# Substitutions in a minibinder against a bacterial dehydrogenase

The starting design, a 93-residue minibinder, had no reliably predicted position on its target, bacterial 2,5-dichloro-2,5-cyclohexadiene-1,4-diol dehydrogenase. Every structure and binding outcome here was computed, not measured.

Target sequence: MARFSGKVALVTGGTSGIGRATAVAFAKEGAQVVVSGRREKEGLAVIEEIKATGGTAIFVQADVAKEADVKRLVEETAAKFGRLDVAFNNAGVESVGPVTEVTEAEYRRVFDINVWGVLASMKYEIPVMLKTGGGAIINTSSVGGTSA

Starting design: SRRRRLRAYRRFRRLLRAFARRADDSSLSRAEARAALRRLRRESGVGDYGDFFAVLWALRSSPGDRRSARELLRDVDDAFDLFLEVMEELERA

In silico complex, binder last:
Amino acid sequence: MARFSGKVALVTGGTSGIGRATAVAFAKEGAQVVVSGRREKEGLAVIEEIKATGGTAIFVQADVAKEADVKRLVEETAAKFGRLDVAFNNAGVESVGPVTEVTEAEYRRVFDINVWGVLASMKYEIPVMLKTGGGAIINTSSVGGTSA
Amino acid sequence: SRRRRLRAYRRFRRLLRAFARRADDSSLSRAEARAALRRLRRESGVGDYGDFFAVLWALRSSPGDRRSARELLRDVDDAFDLFLEVMEELERA
């Protein structure tokens, strides 16, 4: 039996890289997947990839830096699939370069967006998860990045 | 770096599995499971990267919830395991 059969997974930043790979992996493990990102064309391509393997997914366009978009995204997830079991909060602003060259203002901006984006996601995800007994949240955004 | 983040995630998973094995030998409340997950987050270093697991938040607030703390810890372990598999595949690509 697939690990996530009967479960609903939401993947933000799911149109590329680790987000796309994670969305595909959840679907292969039996989850119904909501893929979110800013770019609809790339999102729909991920949906087609999932459908080609027999999986179930929808794309919801959203910018996680905008709280209203996050609220709508989670509401649409709950409306479509009736639950939320796993949230993979992967969207964020990339680091602006080596820490030795980053201004205080740039660092604060990356921190505020990545931290706020994660907090806003959890703000709406947790109540939905609570209605069906809880869930798992994985946050992959990193505060300030790390340089060697 | 990405490798340091991956090492922290692997450490969190190891600590989580060790905790879950020990919990098989005793009663575990949801409050205790939540406190353990917060501690394991700190000890593993995943918190240095802004990562957070909120899986057990619901245990306190859902009167209809019937999942045991053990089932939720298994769900956390399964989610991290899948995430690590994906990250390892992308590292090889």
């Amino acid at each position: 039996m697939a690990r996530f059969s009967g479960k609903v997974a939401l993947v933000t930043g799911g149109t590329s890289g680790i987000g796309r790979a994670t969305a595909v992996a959840f679907a292969k493990e039996g989850a119904q997947v909501v893929v979110s990102g800013r770019r609809e064309k790339e999102g729909l391509a991920v949906i087609e990839e999932i459908k080609a393997t027999g999986g179930t997914a929808i794309f919801v366009q959203a910018d996680v830096a905008k709280e209203a978009d996050v609220k709508r995204l989670v509401e649409e997830t709950a409306a479509k699939f009736g639950r939320l079991d796993v949230a993979f909060n992967n969207a964020g602003v990339e680091s602006v370069g080596p820490v030795t060259e980053v201004t205080e203002a740039e660092y604060r901006r990356v921190f505020d967006i990545n931290v706020w984006g994660v907090l806003a996601s959890m703000k709406y995800e947790i109540p939905v998860m609570l209605k069906t007994g809880g869930g798992a949240i994985i946050n992959t955004s990193s505060v300030g990045g790390t340089s060697a | 770096s990405r490798r340091r983040r991956l090492r922290a995630y692997r450490r969190f998973r190891r600590l989580l599995r060790a905790f879950a094995r020990r919990a098989d030998d005793s009663s575990l409340s949801r409050a205790e499971a939540r406190a353990a997950l917060r501690r394991l987050r700190r000890e593993s270093g995943v918190g240095d990267y802004g990562d957070f697991f909120a899986v057990l938040w619901a245990l306190r607030s859902s009167p209809g919830d019937r999942r045991s703390a053990r089932e939720l810890l298994r769900d956390v372990d399964d989610a991290f395991d899948l995430f690590l598999e994906v990250m390892e595949e992308l590292e090889r690509a």

Substitutions always refer to the binder, and each step was made on the running best and compared with it.

## Step 1: arginine 4 to glutamate, aspartate 51 to valine

Predicted engagement of the target persisted essentially unchanged. Reversing a first-helix charge and making a loop residue nonpolar left the binder without a settled placement. The starting design remained the running best.

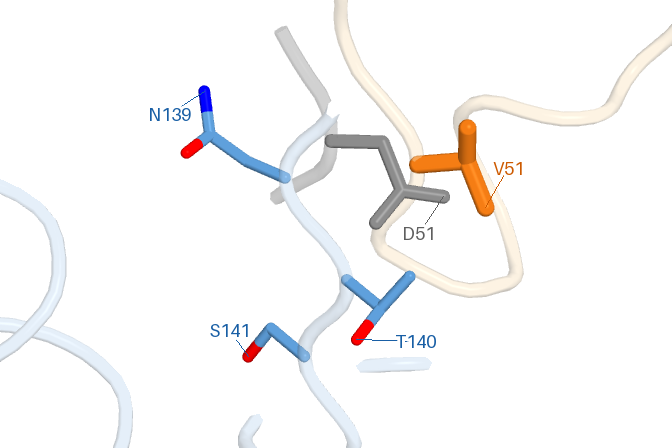
Aspartate 51 to valine near target Asn139, Thr140 and Ser141, with the old side chain gray, the new one orange and target residues blue. In every panel, a dashed line is a polar contact in that particular model; the description keeps to bonds found in a majority of the models.

## Step 2: phenylalanine 52 to threonine, phenylalanine 80 to leucine

Following these substitutions, the target was predicted to be bound better, and both were carried forward. A defined complex emerged. Thr52, on the binder's strand, paired backbones with target Asn139 and also hydrogen-bonded to it otherwise, while Leu80 in the third helix grazed target Ile138. Removing aromatic bulk may have let the strands meet.

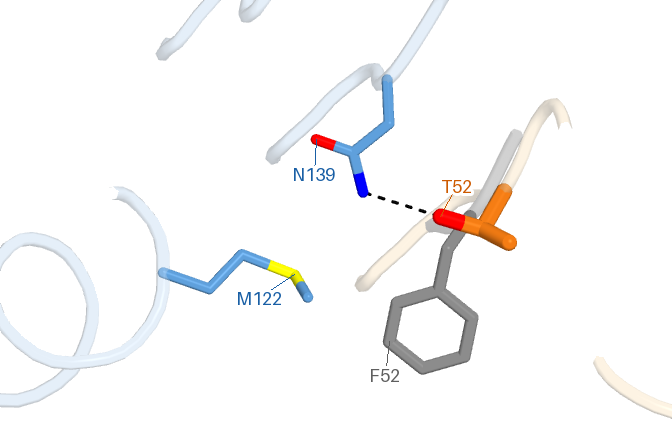
Phenylalanine 52 to threonine, with target Met122 and Asn139.

## Step 3: tyrosine 49 to serine, glutamate 85 to leucine

This pair seemed to disfavor complex formation in the model and was dropped. Loop residue Tyr49 had only brushed target Ser141 and Ser142, but Glu85 had formed a salt bridge with target Arg3, which leucine cannot do. The variant had no dependable placement.

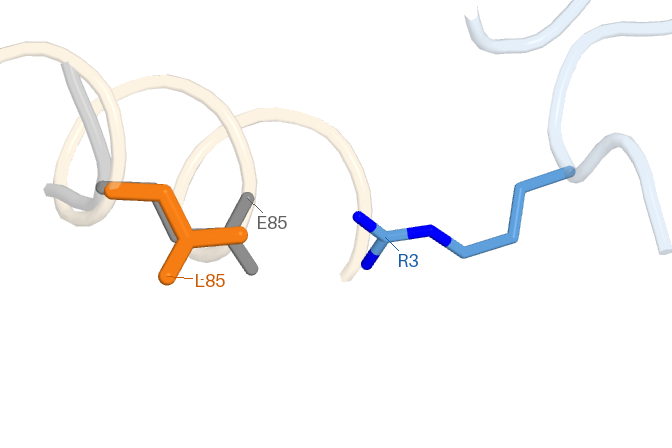
Glutamate 85 to leucine, with target Arg3.

## Step 4: alanine 58 to leucine, valine 86 to leucine

The variant reduced predicted binding and was discarded. Ala58 had rested against the target's loop at Gly133, and Val86 against its helix at Ala21. Larger side chains may have crowded either close approach, and the docking became uncertain.

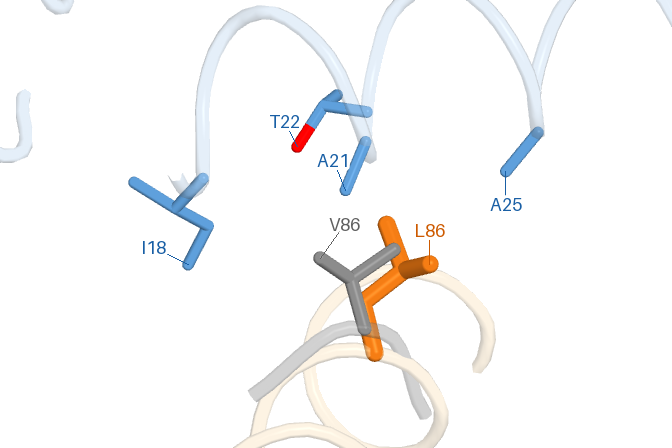
Valine 86 to leucine, with target Ile18, Ala21, Thr22 and Ala25.

## Step 5: leucine 72 to tyrosine

Leucine 72 to tyrosine probably made no difference to predicted binding and was not kept. Leu72 had packed against target Gly134, whereas tyrosine found no lasting partner. Hydrogen bonds from binder Leu56 to target Gly135 and binder Arg67 to target Gly134 disappeared. Arg67 also left the like-charged target Lys7, perhaps offsetting those losses.

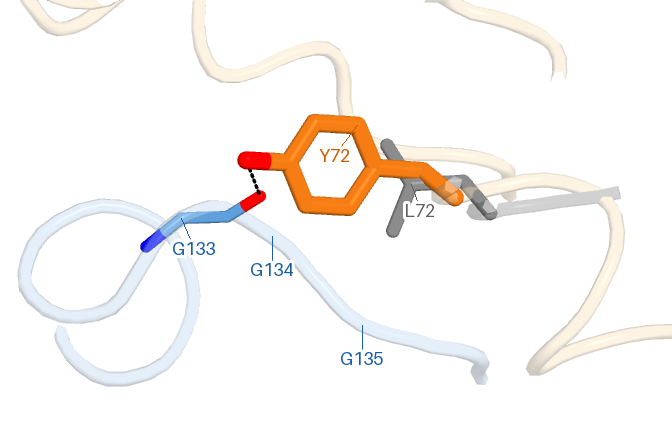
Leucine 72 to tyrosine, with target Gly133, Gly134 and Gly135.

## Step 6: arginine 5 to valine, leucine 56 to valine, valine 86 to threonine

Judged against the running best, this set conferred diminished predicted binding and was dropped. Arg5 had hydrogen-bonded to the backbone of target Thr140, Leu56 had covered target Ile126, Met129 and Ile137, and Val86 had met target Ala21. Threonine's hydroxyl may suit that last, nonpolar contact poorly, but without a reliable placement the cause stayed open.

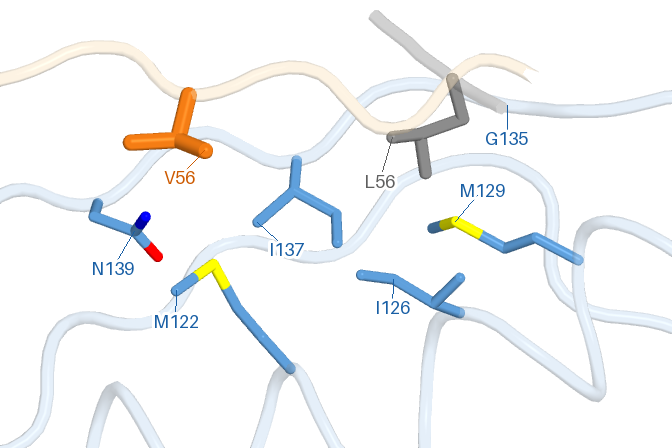
Leucine 56 to valine, overlaid on the earlier design's pose, with target Met122, Ile126, Met129, Gly135, Ile137 and Asn139.

## Step 7: leucine 82 to asparagine

Predicted engagement by the asparagine variant waned sharply, so leucine stayed. Leu82 had nestled among target Arg3, Phe4, Ala25 and Phe26, and without it no convincing complex formed. A polar amide is costly to bury against aromatic rings, suggesting that this position needed a hydrophobic anchor.

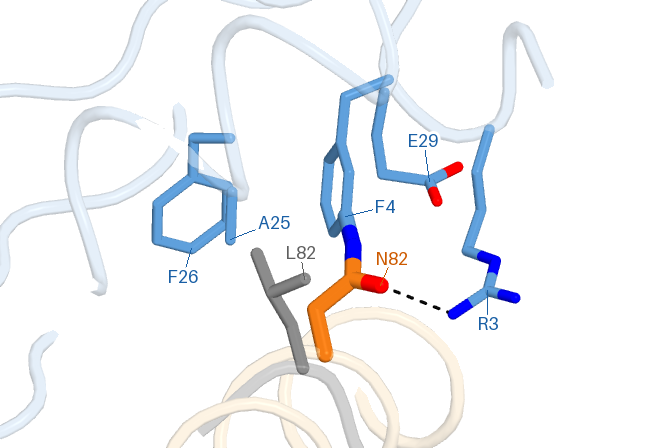
Leucine 82 to asparagine, with target Arg3, Phe4, Ala25, Phe26 and Glu29.

## Step 8: arginine 5 to histidine, leucine 80 to glutamate

After these substitutions, the target was expected to be bound worse, and neither was kept. The long side chain that had reached target Thr140 was shortened, and a charge replaced the leucine beside hydrophobic target Ile138. Either might explain why the placement became unreliable.

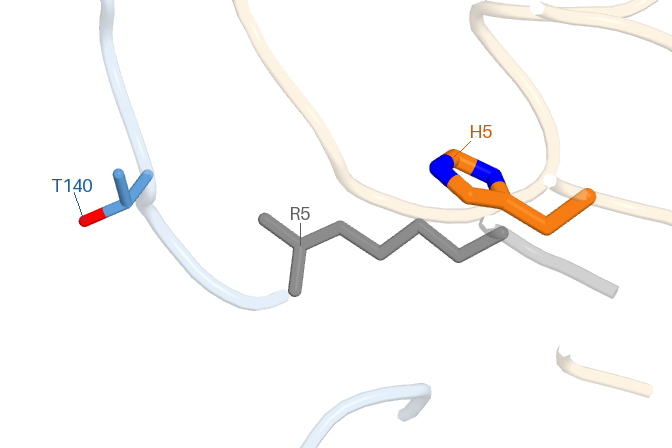
Arginine 5 to histidine, with target Thr140.

## Step 9: threonine 52 to serine, aspartate 75 to threonine, leucine 90 to arginine

The trio appeared to favor the modelled complex and became the running best. Ser52 preserved the hydrogen bonds to target Asn139. Thr75 replaced a salt bridge to target Lys7 with a hydrogen bond, and Arg90 extended leucine's packing on target Ile18 to Gly17.

Binder Arg5 and Arg67 lost their hydrogen bonds, which therefore looked dispensable, and Arg67 moved away from target Lys7. No single substitution could be credited.

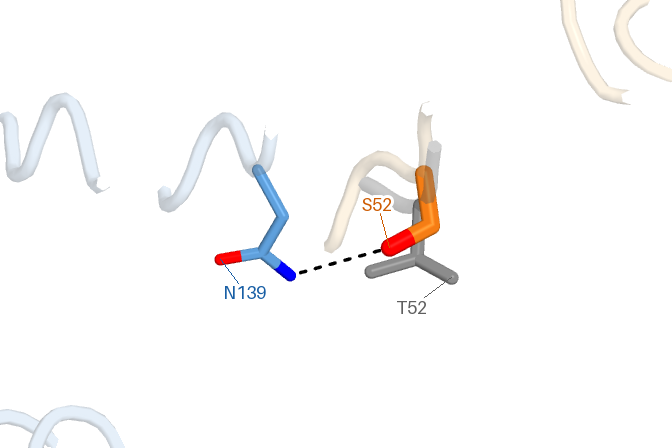
Threonine 52 to serine, with target Asn139.

## Step 10: valine 76 to phenylalanine

Valine 76 to phenylalanine greatly improved predicted binding and was carried forward. Valine had scarcely reached target Ala136, whereas the ring packed against both Ala136 and Ile138, probably filling a gap between the binder's third helix and the target's strand.

The fit also tightened elsewhere. Binder Ala79 met target Phe26, binder Leu80 settled onto target Ile138, and binder Asp51 hydrogen-bonded to the backbone of target Ser141.

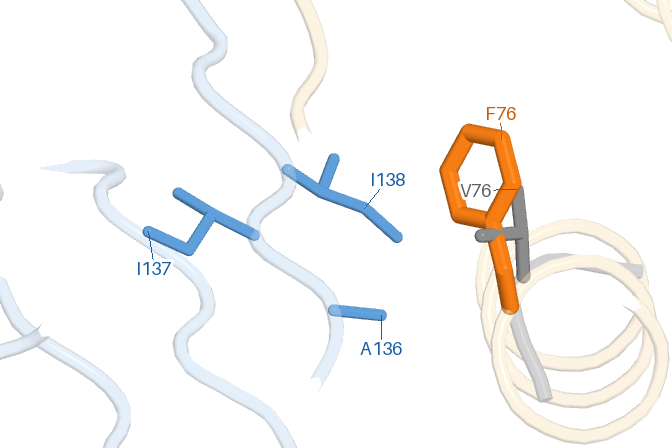
Valine 76 to phenylalanine, with target Ala136, Ile137 and Ile138.

## Step 11: tyrosine 9 to arginine, serine 52 to proline, alanine 58 to arginine, aspartate 78 to glutamate

These substitutions probably impaired modelled binding severely and were discarded. Proline, which has neither a backbone NH nor a hydroxyl, lost Ser52's hydrogen bonds to target Asn139, plausibly loosening the strand pairing. The binder shifted, and Arg58 lay against target Leu130 instead of bonding to Gly133. Glu78 kept target Phe4 but lost Arg3, and Arg9 gave up a marginal contact with target Thr140.

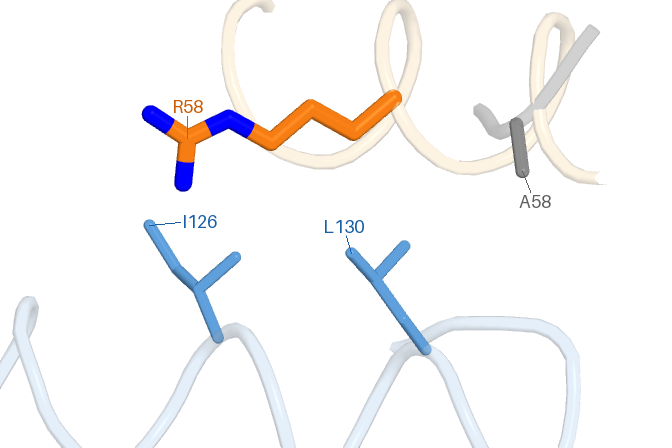
Alanine 58 to arginine, with the old binder overlaid on the new pose, beside target Ile126 and Leu130.

## Step 12: aspartate 51 to tyrosine, leucine 72 to valine, threonine 75 to valine, glutamate 85 to serine

This combination conferred weaker predicted binding and was not kept. Tyr51 lost the hydrogen bond to target Ser141, Ser85 lost the salt bridge to target Arg3, and Val75 only skimmed target Lys7 and its neighbors. Val72 added packing on target Gly135, apparently too little to replace the polar contacts.

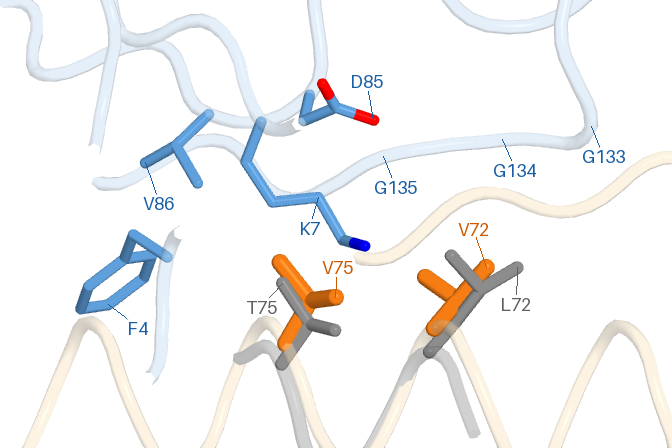
Leucine 72 to valine and threonine 75 to valine, with target Phe4, Lys7, Asp85, Val86, Gly133, Gly134 and Gly135.

## Step 13: aspartate 51 to valine, alanine 54 to serine, aspartate 77 to leucine

Computed engagement declined, and the running best stood. Val51 lost aspartate's hold on target Thr140 and Ser141. Ser54 lost alanine's packing and backbone bond with target Ile137, and binder Ser52 lost a bond to target Asn139, suggesting a fraying strand pair. Neither residue at position 77 made steady target contact.

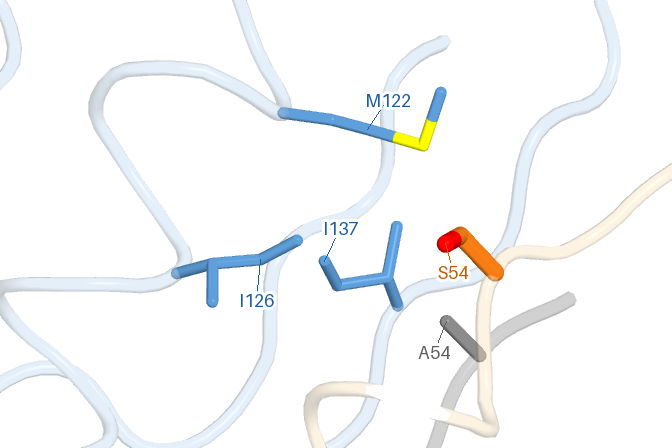
Alanine 54 to serine, with target Met122, Ile126 and Ile137.

## Step 14: leucine 56 to valine, alanine 58 to proline, leucine 72 to alanine, leucine 82 to valine

With these substitutions, the target was predicted to be bound better, and all were carried forward. Val56, a good strand former, kept the backbone bond to target Gly135 and packed against target Met129 and Leu130 as well as Ile126. Pro58 stayed on target Gly133 without alanine's hydrogen bond, while Ala72 only grazed target Gly135.

Val82 retained target Phe4, Ala25 and Phe26 but left Glu29. Compact side chains may have allowed a closer fit, though their contributions could not be separated.

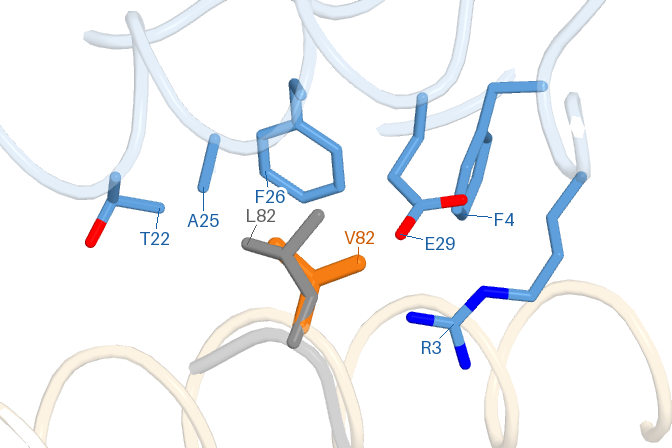
Leucine 82 to valine, with target Arg3, Phe4, Thr22, Ala25, Phe26 and Glu29.

## Step 15: phenylalanine 53 to tyrosine, leucine 80 to valine, phenylalanine 83 to methionine, methionine 87 to tyrosine

This set seemed to strongly disfavor the predicted complex and was dropped. Tyr53 and Val80 both loosened their contact with target Ile138. Phe83 had spanned target Ile18, Phe88 and Thr140, but methionine kept only Phe88. Firmer packing of Tyr87 on target Ile18 apparently could not compensate for the thinner hydrophobic core.

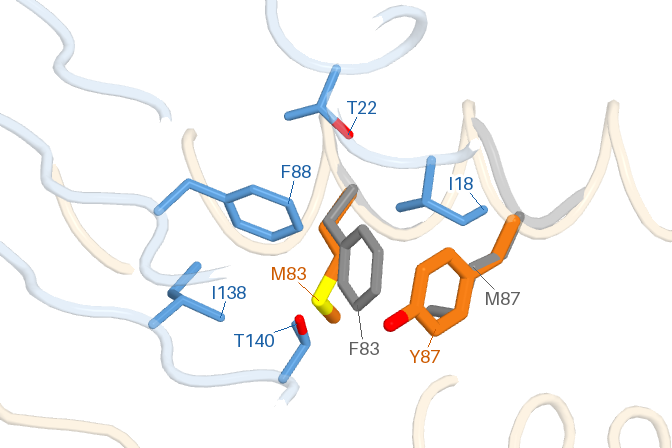
Phenylalanine 83 to methionine and methionine 87 to tyrosine, with target Ile18, Thr22, Phe88, Ile138 and Thr140.

## Step 16: alanine 54 to arginine, proline 58 to leucine

The pair greatly reduced predicted binding and was discarded. Arg54 kept the backbone bond and packing with target Ile137, while Leu58 lost proline's contact with target Gly133. That loss hardly explained so large a decline, although a charge beside a hydrophobic surface may have added a cost.

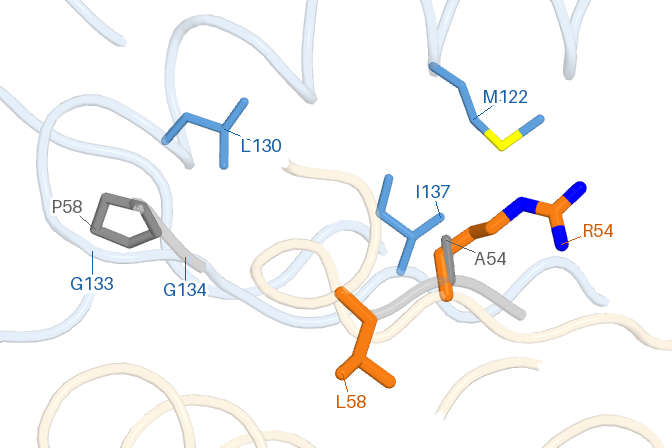
Alanine 54 to arginine and proline 58 to leucine, with target Met122, Leu130, Gly133, Gly134 and Ile137.

## Step 17: aspartate 51 to phenylalanine, valine 55 to phenylalanine, valine 56 to leucine, threonine 75 to leucine

These substitutions likely caused a large drop in modelled binding and were not kept. Phe51 and Leu75 traded hydrogen bonds to target Ser141 and Lys7, respectively, for nonpolar packing. Leu56 lost target Leu130, and Phe55 touched the target as lightly as valine had. Phe51 moved onto target Ile138 while binder Phe53 and Leu80 left it, suggesting that added bulk displaced useful contacts.

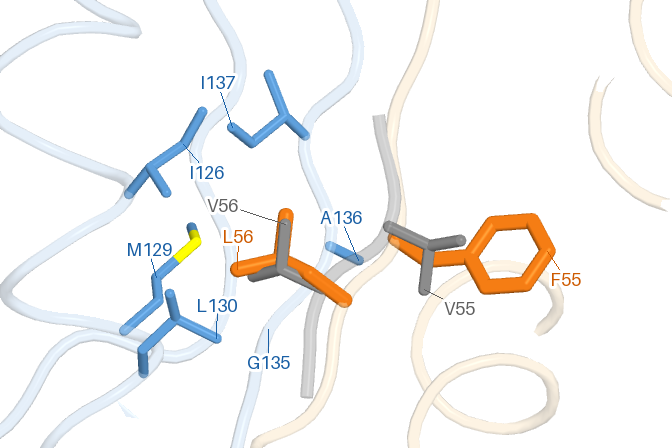
Valine 56 to leucine and valine 55 to phenylalanine, with target Ile126, Met129, Leu130, Gly135, Ala136 and Ile137.

## Step 18: phenylalanine 53 to leucine

Against the running best, phenylalanine 53 to leucine conferred poorer predicted binding and was dropped. Leucine still packed against target Ile138, but binder Ala54 lost its packing on target Ile137 and binder Phe76 lost Ile138. The ring had probably helped position its neighbors.

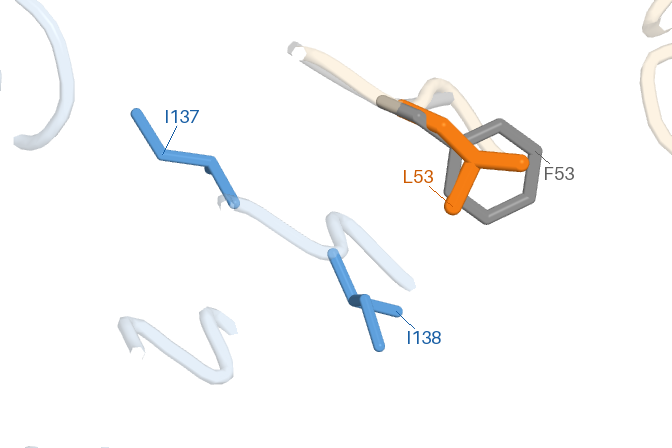
Phenylalanine 53 to leucine, with target Ile137 and Ile138.

## The overall best design

The design from step 14 was the overall best, with a confidently modelled interface and far better predicted binding than the start.

Final design: SRRRRLRAYRRFRRLLRAFARRADDSSLSRAEARAALRRLRRESGVGDYGDSFAVVWPLRSSPGDRRSAREALRTFDDALDVFLEVMEERERA

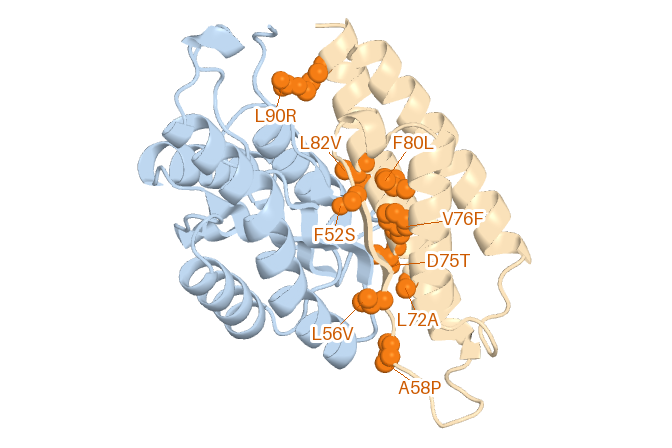
The whole final complex, with the target pale blue, the binder pale orange and side chains that differ from the start as orange spheres.

## What this target wants from a binder

The predictions favored a binder strand pairing its backbone with target Gly135, Ile137 and Asn139. Along and beside it, the preferred binder residues were a hydrogen-bonding Asp51, serine or threonine at 52, an aromatic Phe53, a small Ala54, a hydrophobic Val56 and a compact alanine or proline at 58.

They also favored a helix laying nonpolar side chains across the adjoining surface. The clearest single-substitution evidence supported phenylalanine at binder position 76, against target Ala136 and Ile138, and an aliphatic residue at 82, against target Phe4, Ala25 and Phe26. Binder Leu80, Phe83 and Val86 extended this core. At its rim, binder Thr75 hydrogen-bonded to target Lys7, and binder Asp81 and Glu85 formed salt bridges with target Arg3.

The predictions argued against a polar amide at binder position 82 and leucine at 53. Less certainly, because the substitutions came in groups, they disfavored proline within the strand, bulk at 58 and hydrophobic replacements for the polar rim.